# A nanobody against a LysR-type helix-turn-helix domain

An aspartate sits near the end of a target helix, offering a binder both a charged side chain and an exposed backbone just before the chain turns into a loop. The target is an HTH lysR-type domain-containing protein from Pseudomonadota, and the binder is a nanobody of 115 residues. All structures and binding effects here are computed, so experiments might show something different.

Target sequence: MELRHLRYFQVLGETLNFTRAAERLHIAQPPLSRQIQQLEDELGVLLLERGRPLRLTAAGRFFYEHSNRVLEQLGKVCDNTRRIGLGHKTWLGIGFAPRPCTACCRN

Starting nanobody: QVQLVESGGGLVQAGGSLRLSCAASGFTGSSRNMYWYRQAPGKEREWVAAIVKNGRSTEYADSVKGRFTISRDNAKNTVYLQMNSLKPEDTAVYYCYVVGMGGYWGQGTQVTVSA

A model of the two together, with the target as the first chain:
């Protein structure tokens, strides 16, 4: 499981539309759909009913709500780590929380 | 190499039944979540049903709920689609799909439902 899977699922859960989610993420829809299916395979569950309209399953709704909290906490950890590493050199950076950052914690 | 082989398609009258099979081979290790899709002439490929790798959970498109049942036999690495109360609008090529590096599709099996 990779952090980009959580971000992709977050946007898909907001839009409930693969085309709109792909546009928001600036990627093509087939790679997005494949990444969500890889997430489902890793978890061993189905997160979506892929009909029209697209809907979340019960597991999908649970994962959407809790994974968003994980992404928020990770963003706070990354922000706090940067503040510690910079040694309080500038107070002008106070109050700017980075967006949830998959790039900050990607490896 | 991953291989998916669908079988069990054919010609059937409306109200009839068919059972499709999808035999999977070439996967290292465990079972995968498996999906059925179909493509009618002149239409986009559409999702039909899905089953989790342990077989305990399934999902269906609204158009087939109550008529189609997806199941699996992990000892045979095979997924089935039992199609009951078939309608002419179910006429399509049926594909099984499993995710991998880029996704793997079978060659498809034709289902034709005559009025």
């Amino acid at each position: 499981m990779e952090l980009r899977h959580l971000r992709y699922f977050q946007v898909l859960g907001e839009t409930l539309n693969f085309t709109r989610a792909a546009e928001r993420l600036h990627i093509a829809q087939p790679p997005l759909s494949r990444q969500i299916q890889q997430l489902e395979d890793e978890l061993g569950v189905l997160l979506l009913e892929r009909g029209r309209p697209l809907r979340l399953t019960a597991a999908g709704r649970f994962f959407y709500e809790h994974s968003n909290r994980v992404l928020e906490q990770l963003g706070k950890v990354c922000d706090n780590t940067r503040r510690i590493g910079l040694g309080h050199k500038t107070w002008l950076g106070i109050g700017f929380a980075p967006r949830p950052c998959t790039a900050c914690c990607r490896n | 190499q991953v291989q998916l082989v669908e079988s069990g398609g054919g010609l059937v009258q409306a109200g009839g039944s068919l059972r499709l099979s999808c035999a999977a081979s070439g996967f290292t290790g465990s079972s995968r979540n498996m999906y059925w899709y179909r493509q009618a002439p002149g239409k986009e490929r559409e999702w039909v049903a899905a089953i989790v790798k342990n077989g305990r959970s399934t999902e269906y498109a609204d158009s087939v709920k109550g008529r189609f049942t997806i199941s699996r036999d992990n000892a045979k690495n095979t997924v089935y689609l039992q199609m009951n109360s078939l309608k002419p609008e179910d006429t399509a090529v049926y594909y099984c799909y499993v995710v991998g590096m880029g996704g793997y599709w079978g060659q498809g099996t034709q289902v034709t439902v005559s009025a």

Numbering runs sequentially along each chain and follows no antibody scheme. The aspartate is target D41, met at the start by binder R32, N33, K53 and V99. CDR3 lies along the same helix, CDR2 covers the target loop at G44, V45 and L46, and the framework reaches target E49, R52 and R55. Each design mutates the best nanobody so far, called the template, and is compared with it.

## The end of the target helix

Design 1 makes Y35->F, and predicted affinity is far lower. In the template, binder Y35 in CDR1 forms a hydrogen bond with target E40. Phenylalanine keeps the ring but lacks the hydroxyl, and the nanobody can no longer be placed reliably. The starting pose therefore seems to depend on that bond.

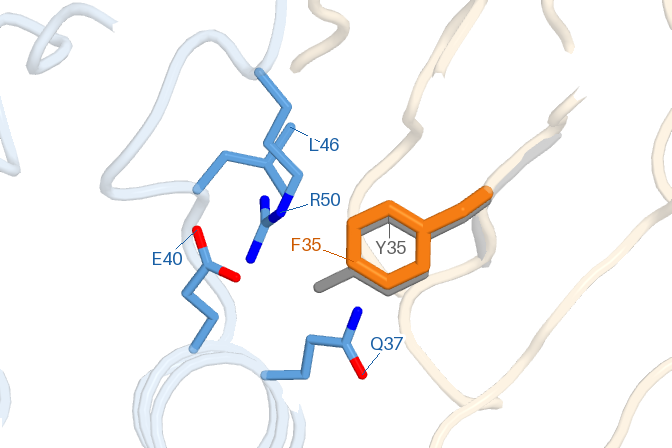
Y35->F, with the old side chain in gray, the new one in orange, and target Q37, E40, L46 and R50 in blue. The close-ups each come from a single predicted structure, whose polar contacts are dashed; the description keeps to bonds found in a majority of the models.

Design 2, V52->R/Y97->K, is predicted to bind much worse. Binder V52 rests against target G44, V45 and L46, while Y97 lies on target Q37 and hydrogen-bonds to it. With long, charged side chains at both sites, no dependable complex emerges. Either mutation could be responsible.

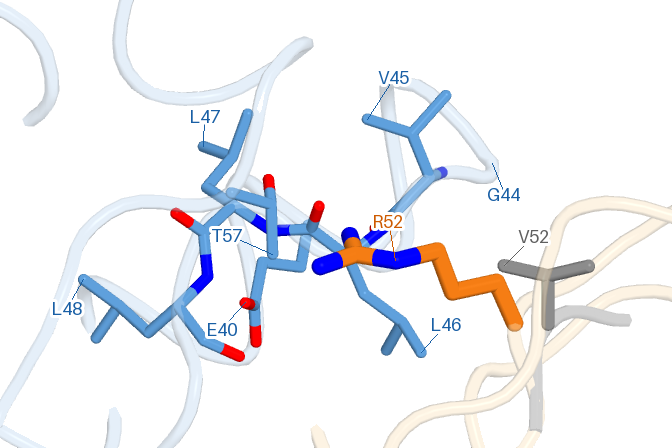
V52->R, laid onto the template's pose, near target E40, G44, V45 and L46.

With N33->K, design 3 is a far poorer predicted binder. Binder N33 hydrogen-bonds to the backbone of target E40 and V45, and its own backbone bonds to target D41. The lysine variant has no clear binding mode. A short amide that both donates and accepts hydrogen bonds probably fits this turn in a way that a long amine cannot.

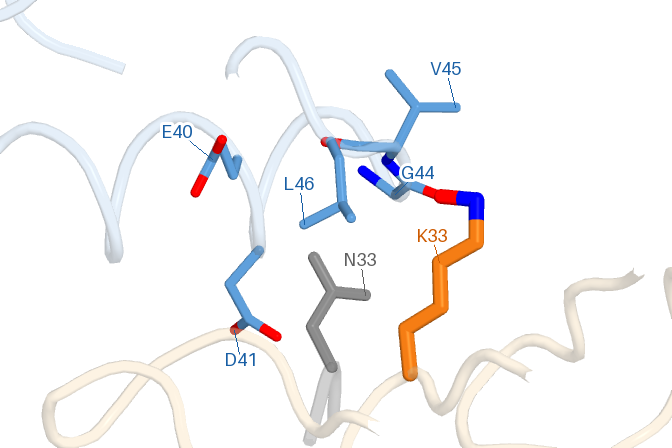
N33->K beside target E40, D41, G44, V45 and L46.

Design 4 combines Y35->M/G100->P/G102->P, and predicted affinity falls sharply. Methionine cannot reproduce the tyrosine's bond to target E40. In CDR3, binder G100 makes a backbone hydrogen bond to target Q38, G102 grazes target R34, and prolines may distort this stretch. The modelled complex is too uncertain to separate these effects.

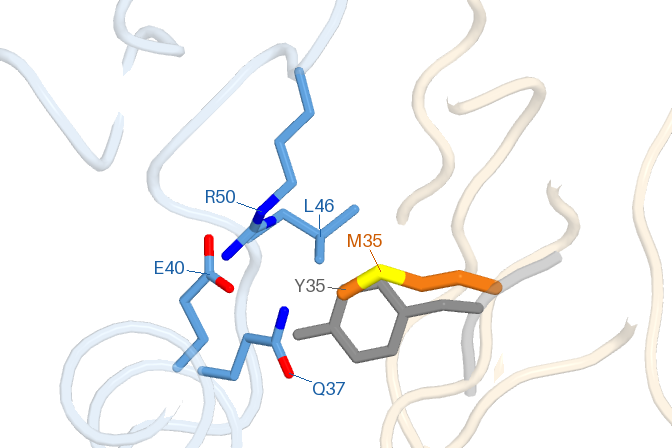
Y35->M among target Q37, E40, L46 and R50.

## CDR2, CDR3 and the surfaces they cover

Design 5 carries E59->T/V99->N and is predicted to bind better, so it becomes the template. Binder E59 lies against target L46 and T57, close to the like charge of target E49. Neutral T59 contacts target L46 and E49, plausibly easing the repulsion. Binder V99 rests on target Q37, Q38 and D41, whereas N99 keeps the Q37 contact and hydrogen-bonds to the backbone of target R34.

Either mutation may supply the gain, and the wider interface shifts too. Binder N33 settles against target D41 and L46, while binder Y35, Y37 and G100 lose their hydrogen bonds to target E40, Q37 and Q38, respectively.

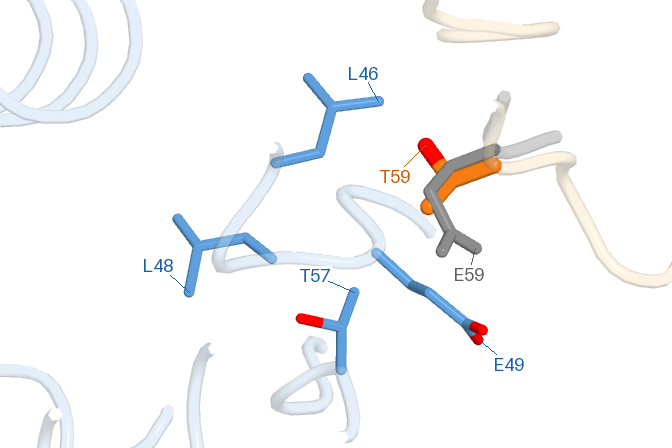
E59->T beside target L46, L48, E49 and T57.

For design 6, I51->L/G102->D, predicted affinity is much lower. Binder I51 only brushes target L46, as G102 does target R34, yet the variant finds no convincing placement. Such faint contacts do not explain the loss, which may instead involve the shape of the binder's loops.

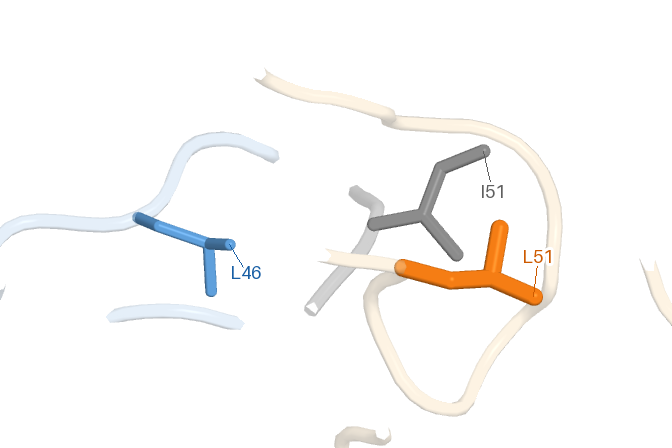
I51->L near target L46.

V52->A alone makes design 7 a better predicted binder, and it is carried forward. Valine presses against target G44, V45 and L46, while alanine only skims them. Less contact is favored here, perhaps because a smaller side chain lets neighboring binder residues sit more comfortably against the helix end.

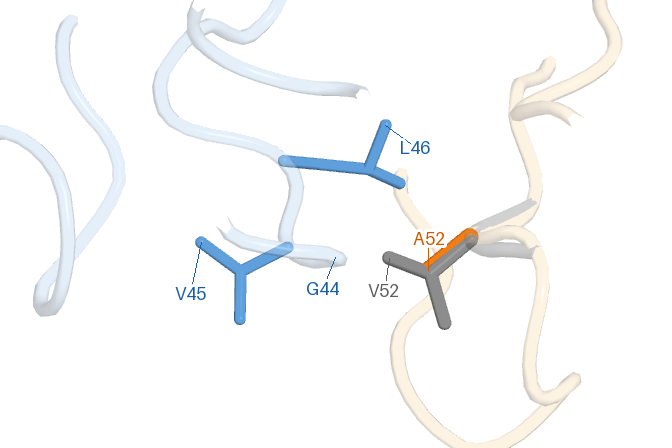
V52->A facing target G44, V45 and L46.

Design 8, N33->T/A52->K/Y97->G, is predicted to bind far worse. In the template, binder N33 bonds to the backbone of target E40 and holds target D41 through both side chain and backbone. The mutations remove that amide, put a long side chain against the target loop, and take the ring off target Q37. No reliable pose remains, and any of them could be the cause.

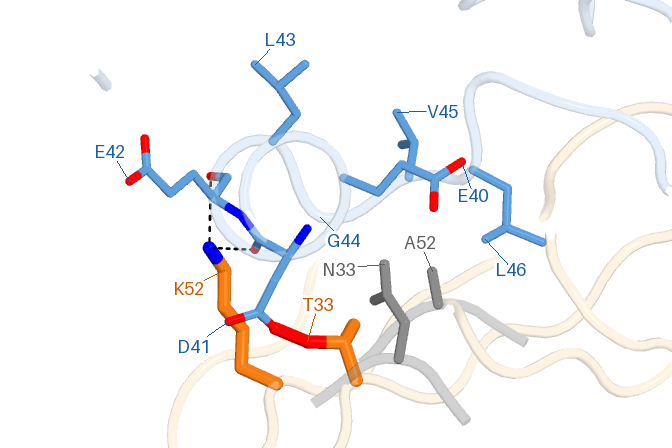
N33->T/A52->K near target E40, D41, G44, V45 and L46.

Design 9 introduces A52->L/G102->S, giving much lower predicted affinity. Leucine makes fuller contact than alanine, against target E40, G44, V45 and L46, while S102 loses the glycine's faint touch on target R34. Binder K53 and S57 gain contacts, but N33 loses its hydrogen bonds to target E40 and D41. The added bulk may be pushing CDR1 out of position.

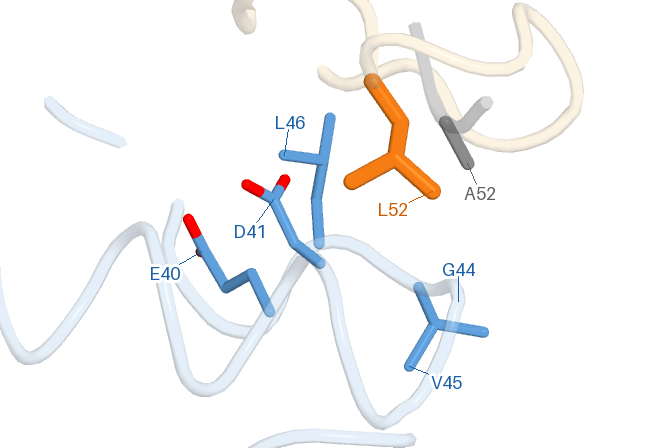
A52->L with target E40, D41, G44, V45 and L46.

## The helix face around target R34 and Q37

Design 10, Y35->F/G103->D, leaves predicted affinity about the same, and the template stays. F35 leans on target R50 just as Y35 does. D103 comes into light contact with target R34, and binder R32 gains a salt bridge to target D41. Unlike in design 1, the tyrosine has no bond to target E40 to lose, which may explain the tolerance, although D103 could also be offsetting a cost.

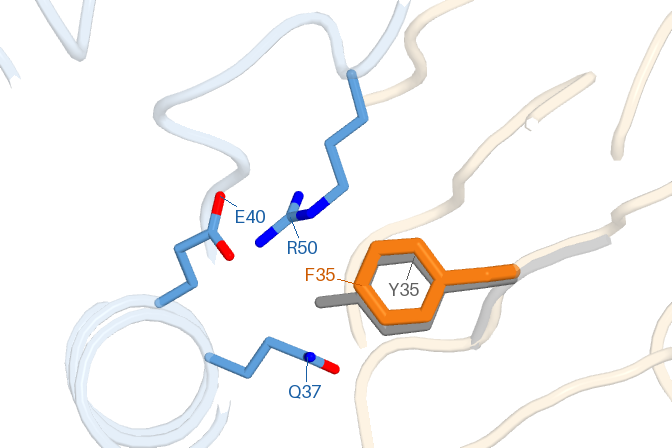
Y35->F beside target Q37, E40 and R50.

With I51->L/Y97->I, design 11 is a much poorer predicted binder. Position 51 still only grazes target L46. Isoleucine at 97 gives up both the tyrosine's hydrogen bond and its packing with target Q37, and binder N99 loses its bond to the backbone of target R34. New CDR2 contacts with the target loop do not compensate. Losing Y97 is the more visible explanation, but I51->L may contribute.

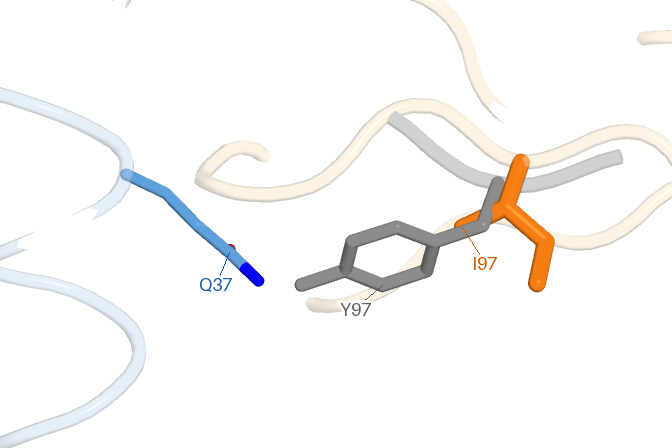
Y97->I next to target Q37.

## The turn from target D41 to L46

Design 12 makes A52->I/K53->Q and is predicted to bind worse. I52 presses on target E40, G44, V45 and L46. Binder K53 bonds to the backbone of target D41 and lies against G44, whereas Q53 merely rests on D41. Binder N33 and Y35 find new hydrogen bonds, but N33 loses its backbone-mediated ones with target E40 and D41. As in design 9, a larger residue 52 accompanies a rearranged N33.

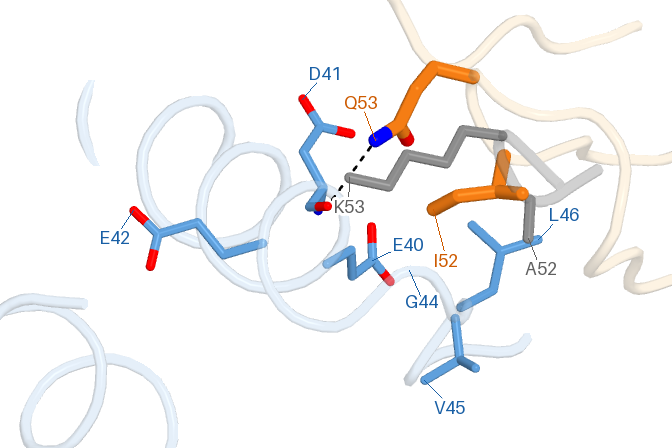
A52->I/K53->Q near target E40, D41, G44, V45 and L46.

Design 13 pairs N33->K/I51->E, and predicted affinity is far lower. Lysine again replaces the amide that engages target E40 and D41, while glutamate puts a charge at a hydrophobic position that scarcely reaches target L46. The complex cannot be modelled with confidence. Design 3 suggests that the lysine could be enough to cause this.

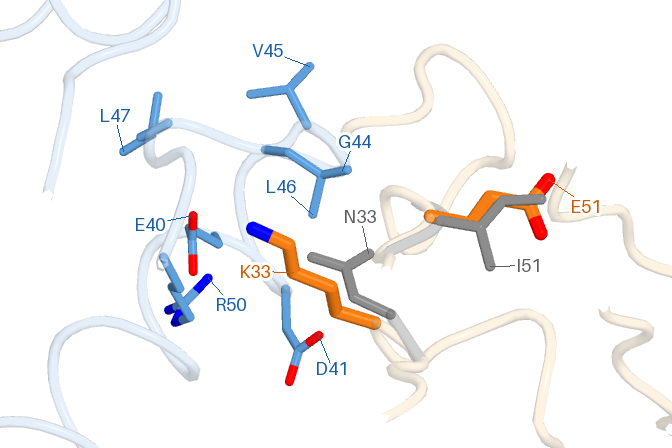
N33->K/I51->E, laid onto the template's pose, with target E40, D41, L46 and R50.

Design 14, A52->M/K53->G/G100->T, is a far poorer predicted binder. Methionine lies across target G44, V45 and L46, glycine gives up the lysine's hold on target D41 and G44, and position 100 still only brushes target R34. Binder N33 gains a bond to the side chain of target E40 but loses those to its backbone and to D41. Crowding at 52 and the missing lysine are both plausible causes.

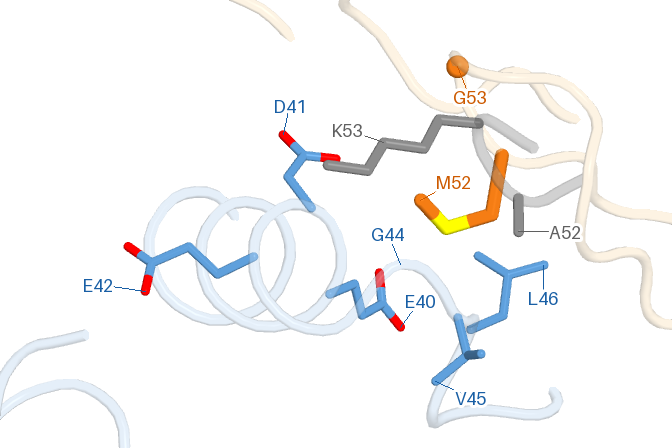
A52->M/K53->G beside target E40, D41, G44, V45 and L46.

Design 15 brings in G29->F/R32->K/M101->H, and predicted affinity is higher, making it the template. Binder R32 hardly reaches target D41 in the previous template, whereas K32 forms a salt bridge with it. Binder Y35 also shifts from target R50 to Q37. Positions 29 and 101 have no lasting target contact before or after, so the salt bridge is the simplest explanation, though indirect effects remain possible.

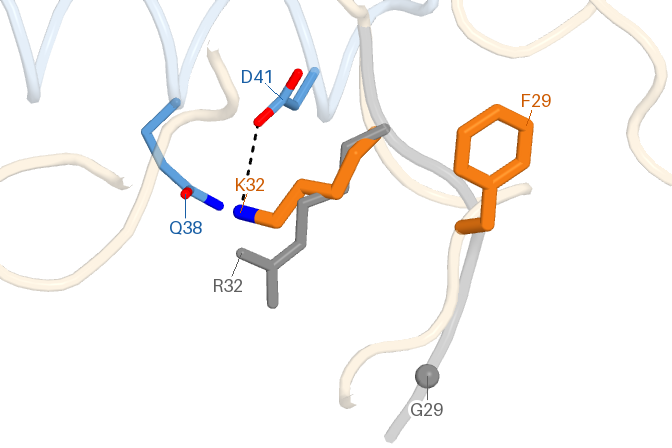
G29->F/R32->K with target Q38 and D41.

With S31->P/K53->R, design 16 is predicted to bind worse. Proline grazes target D41 much as serine does. Arginine keeps the positive charge and the contact with target G44, but lacks the lysine's hydrogen bond to the D41 backbone. That loss, or a stiffer CDR1, may outweigh the added packing of binder K32 against target D41.

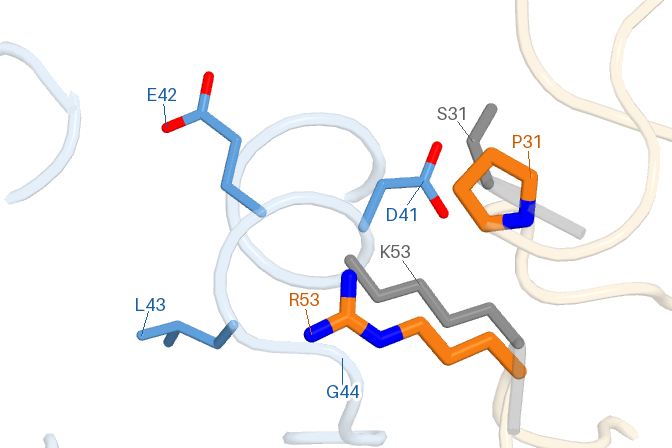
S31->P/K53->R near target D41, E42, L43 and G44.

## CDR3 and the flanks of the site

Design 17, Y35->M/G103->D, is a better predicted binder and takes over as the template. Binder Y35 contacts target Q37, while flexible M35 reaches both Q37 and R50. Where G103 only skims target R34, D103 lies against it and forms a salt bridge. Both changes look useful, but neither is tested alone, and the same aspartate makes no such bridge in design 10.

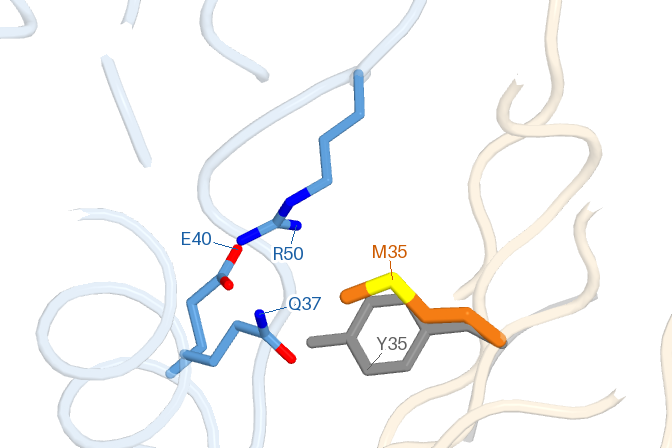
Y35->M with target Q37, E40 and R50.

Design 18 makes I51->F/G102->A, and predicted affinity drops steeply. Both positions keep their marginal contacts, with target L46 and R34 respectively. Binder N54 gains a bond to the backbone of target G44, but D103 loses its packing and salt bridge with target R34. CDR3 may need glycine at 102 to orient the aspartate, or the larger ring at 51 may shift the binder.

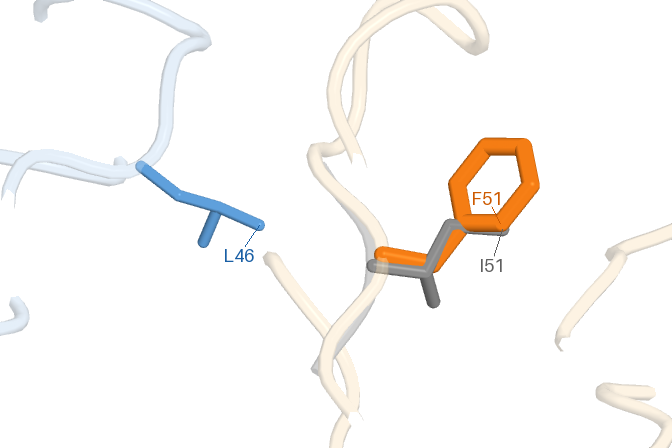
I51->F near target L46.

## The whole interface

Design 17 is the best overall, with a confidently modelled interface and far higher predicted affinity than the start. It carries G29->F/R32->K/Y35->M/V52->A/E59->T/V99->N/M101->H/G103->D.

Final nanobody: QVQLVESGGGLVQAGGSLRLSCAASGFTFSSKNMMWYRQAPGKEREWVAAIAKNGRSTTYADSVKGRFTISRDNAKNTVYLQMNSLKPEDTAVYYCYVNGHGDYWGQGTQVTVSA

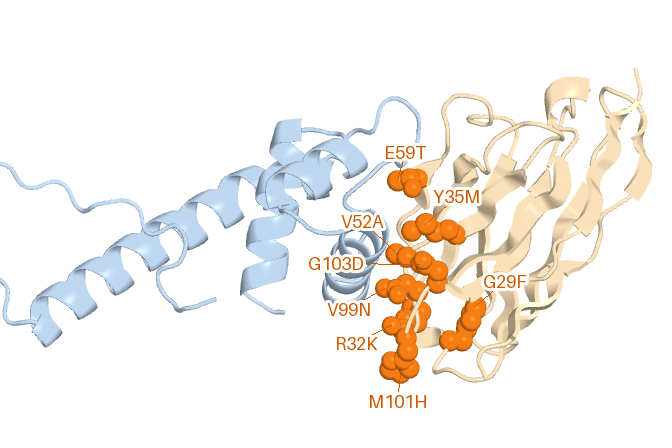
The final complex, with the target in pale blue, the binder in pale orange, and side chains that differ from the start as orange spheres.

The predictions favor a close polar fit around target D41: asparagine at binder position 33 for hydrogen bonds, lysine at 32 for a salt bridge, and lysine at 53 to reach the backbone. Along the helix they favor binder Y97 on target Q37, N99 at the backbone of target R34, and an acidic residue 103 against that arginine's charge. Methionine suits position 35 in the later pose, where the bond to target E40 is already gone.

Over the target loop, the preference is for small side chains, with alanine at binder position 52 and neutral threonine at 59. Binder A50 and W47 add packing, and binder E44, D62 and K65 pair with target R52, R55 and E49, respectively, though none of these binder residues is varied.

The predictions argue against lysine at 33 and against bulk at 52, where extra contact repeatedly comes with lost N33 hydrogen bonds. Every design that replaces binder I51, K53, Y97, G100 or G102 is also a poorer predicted binder. Those mutations always come with others, so keeping these residues is a sensible precaution whose individual value remains untested.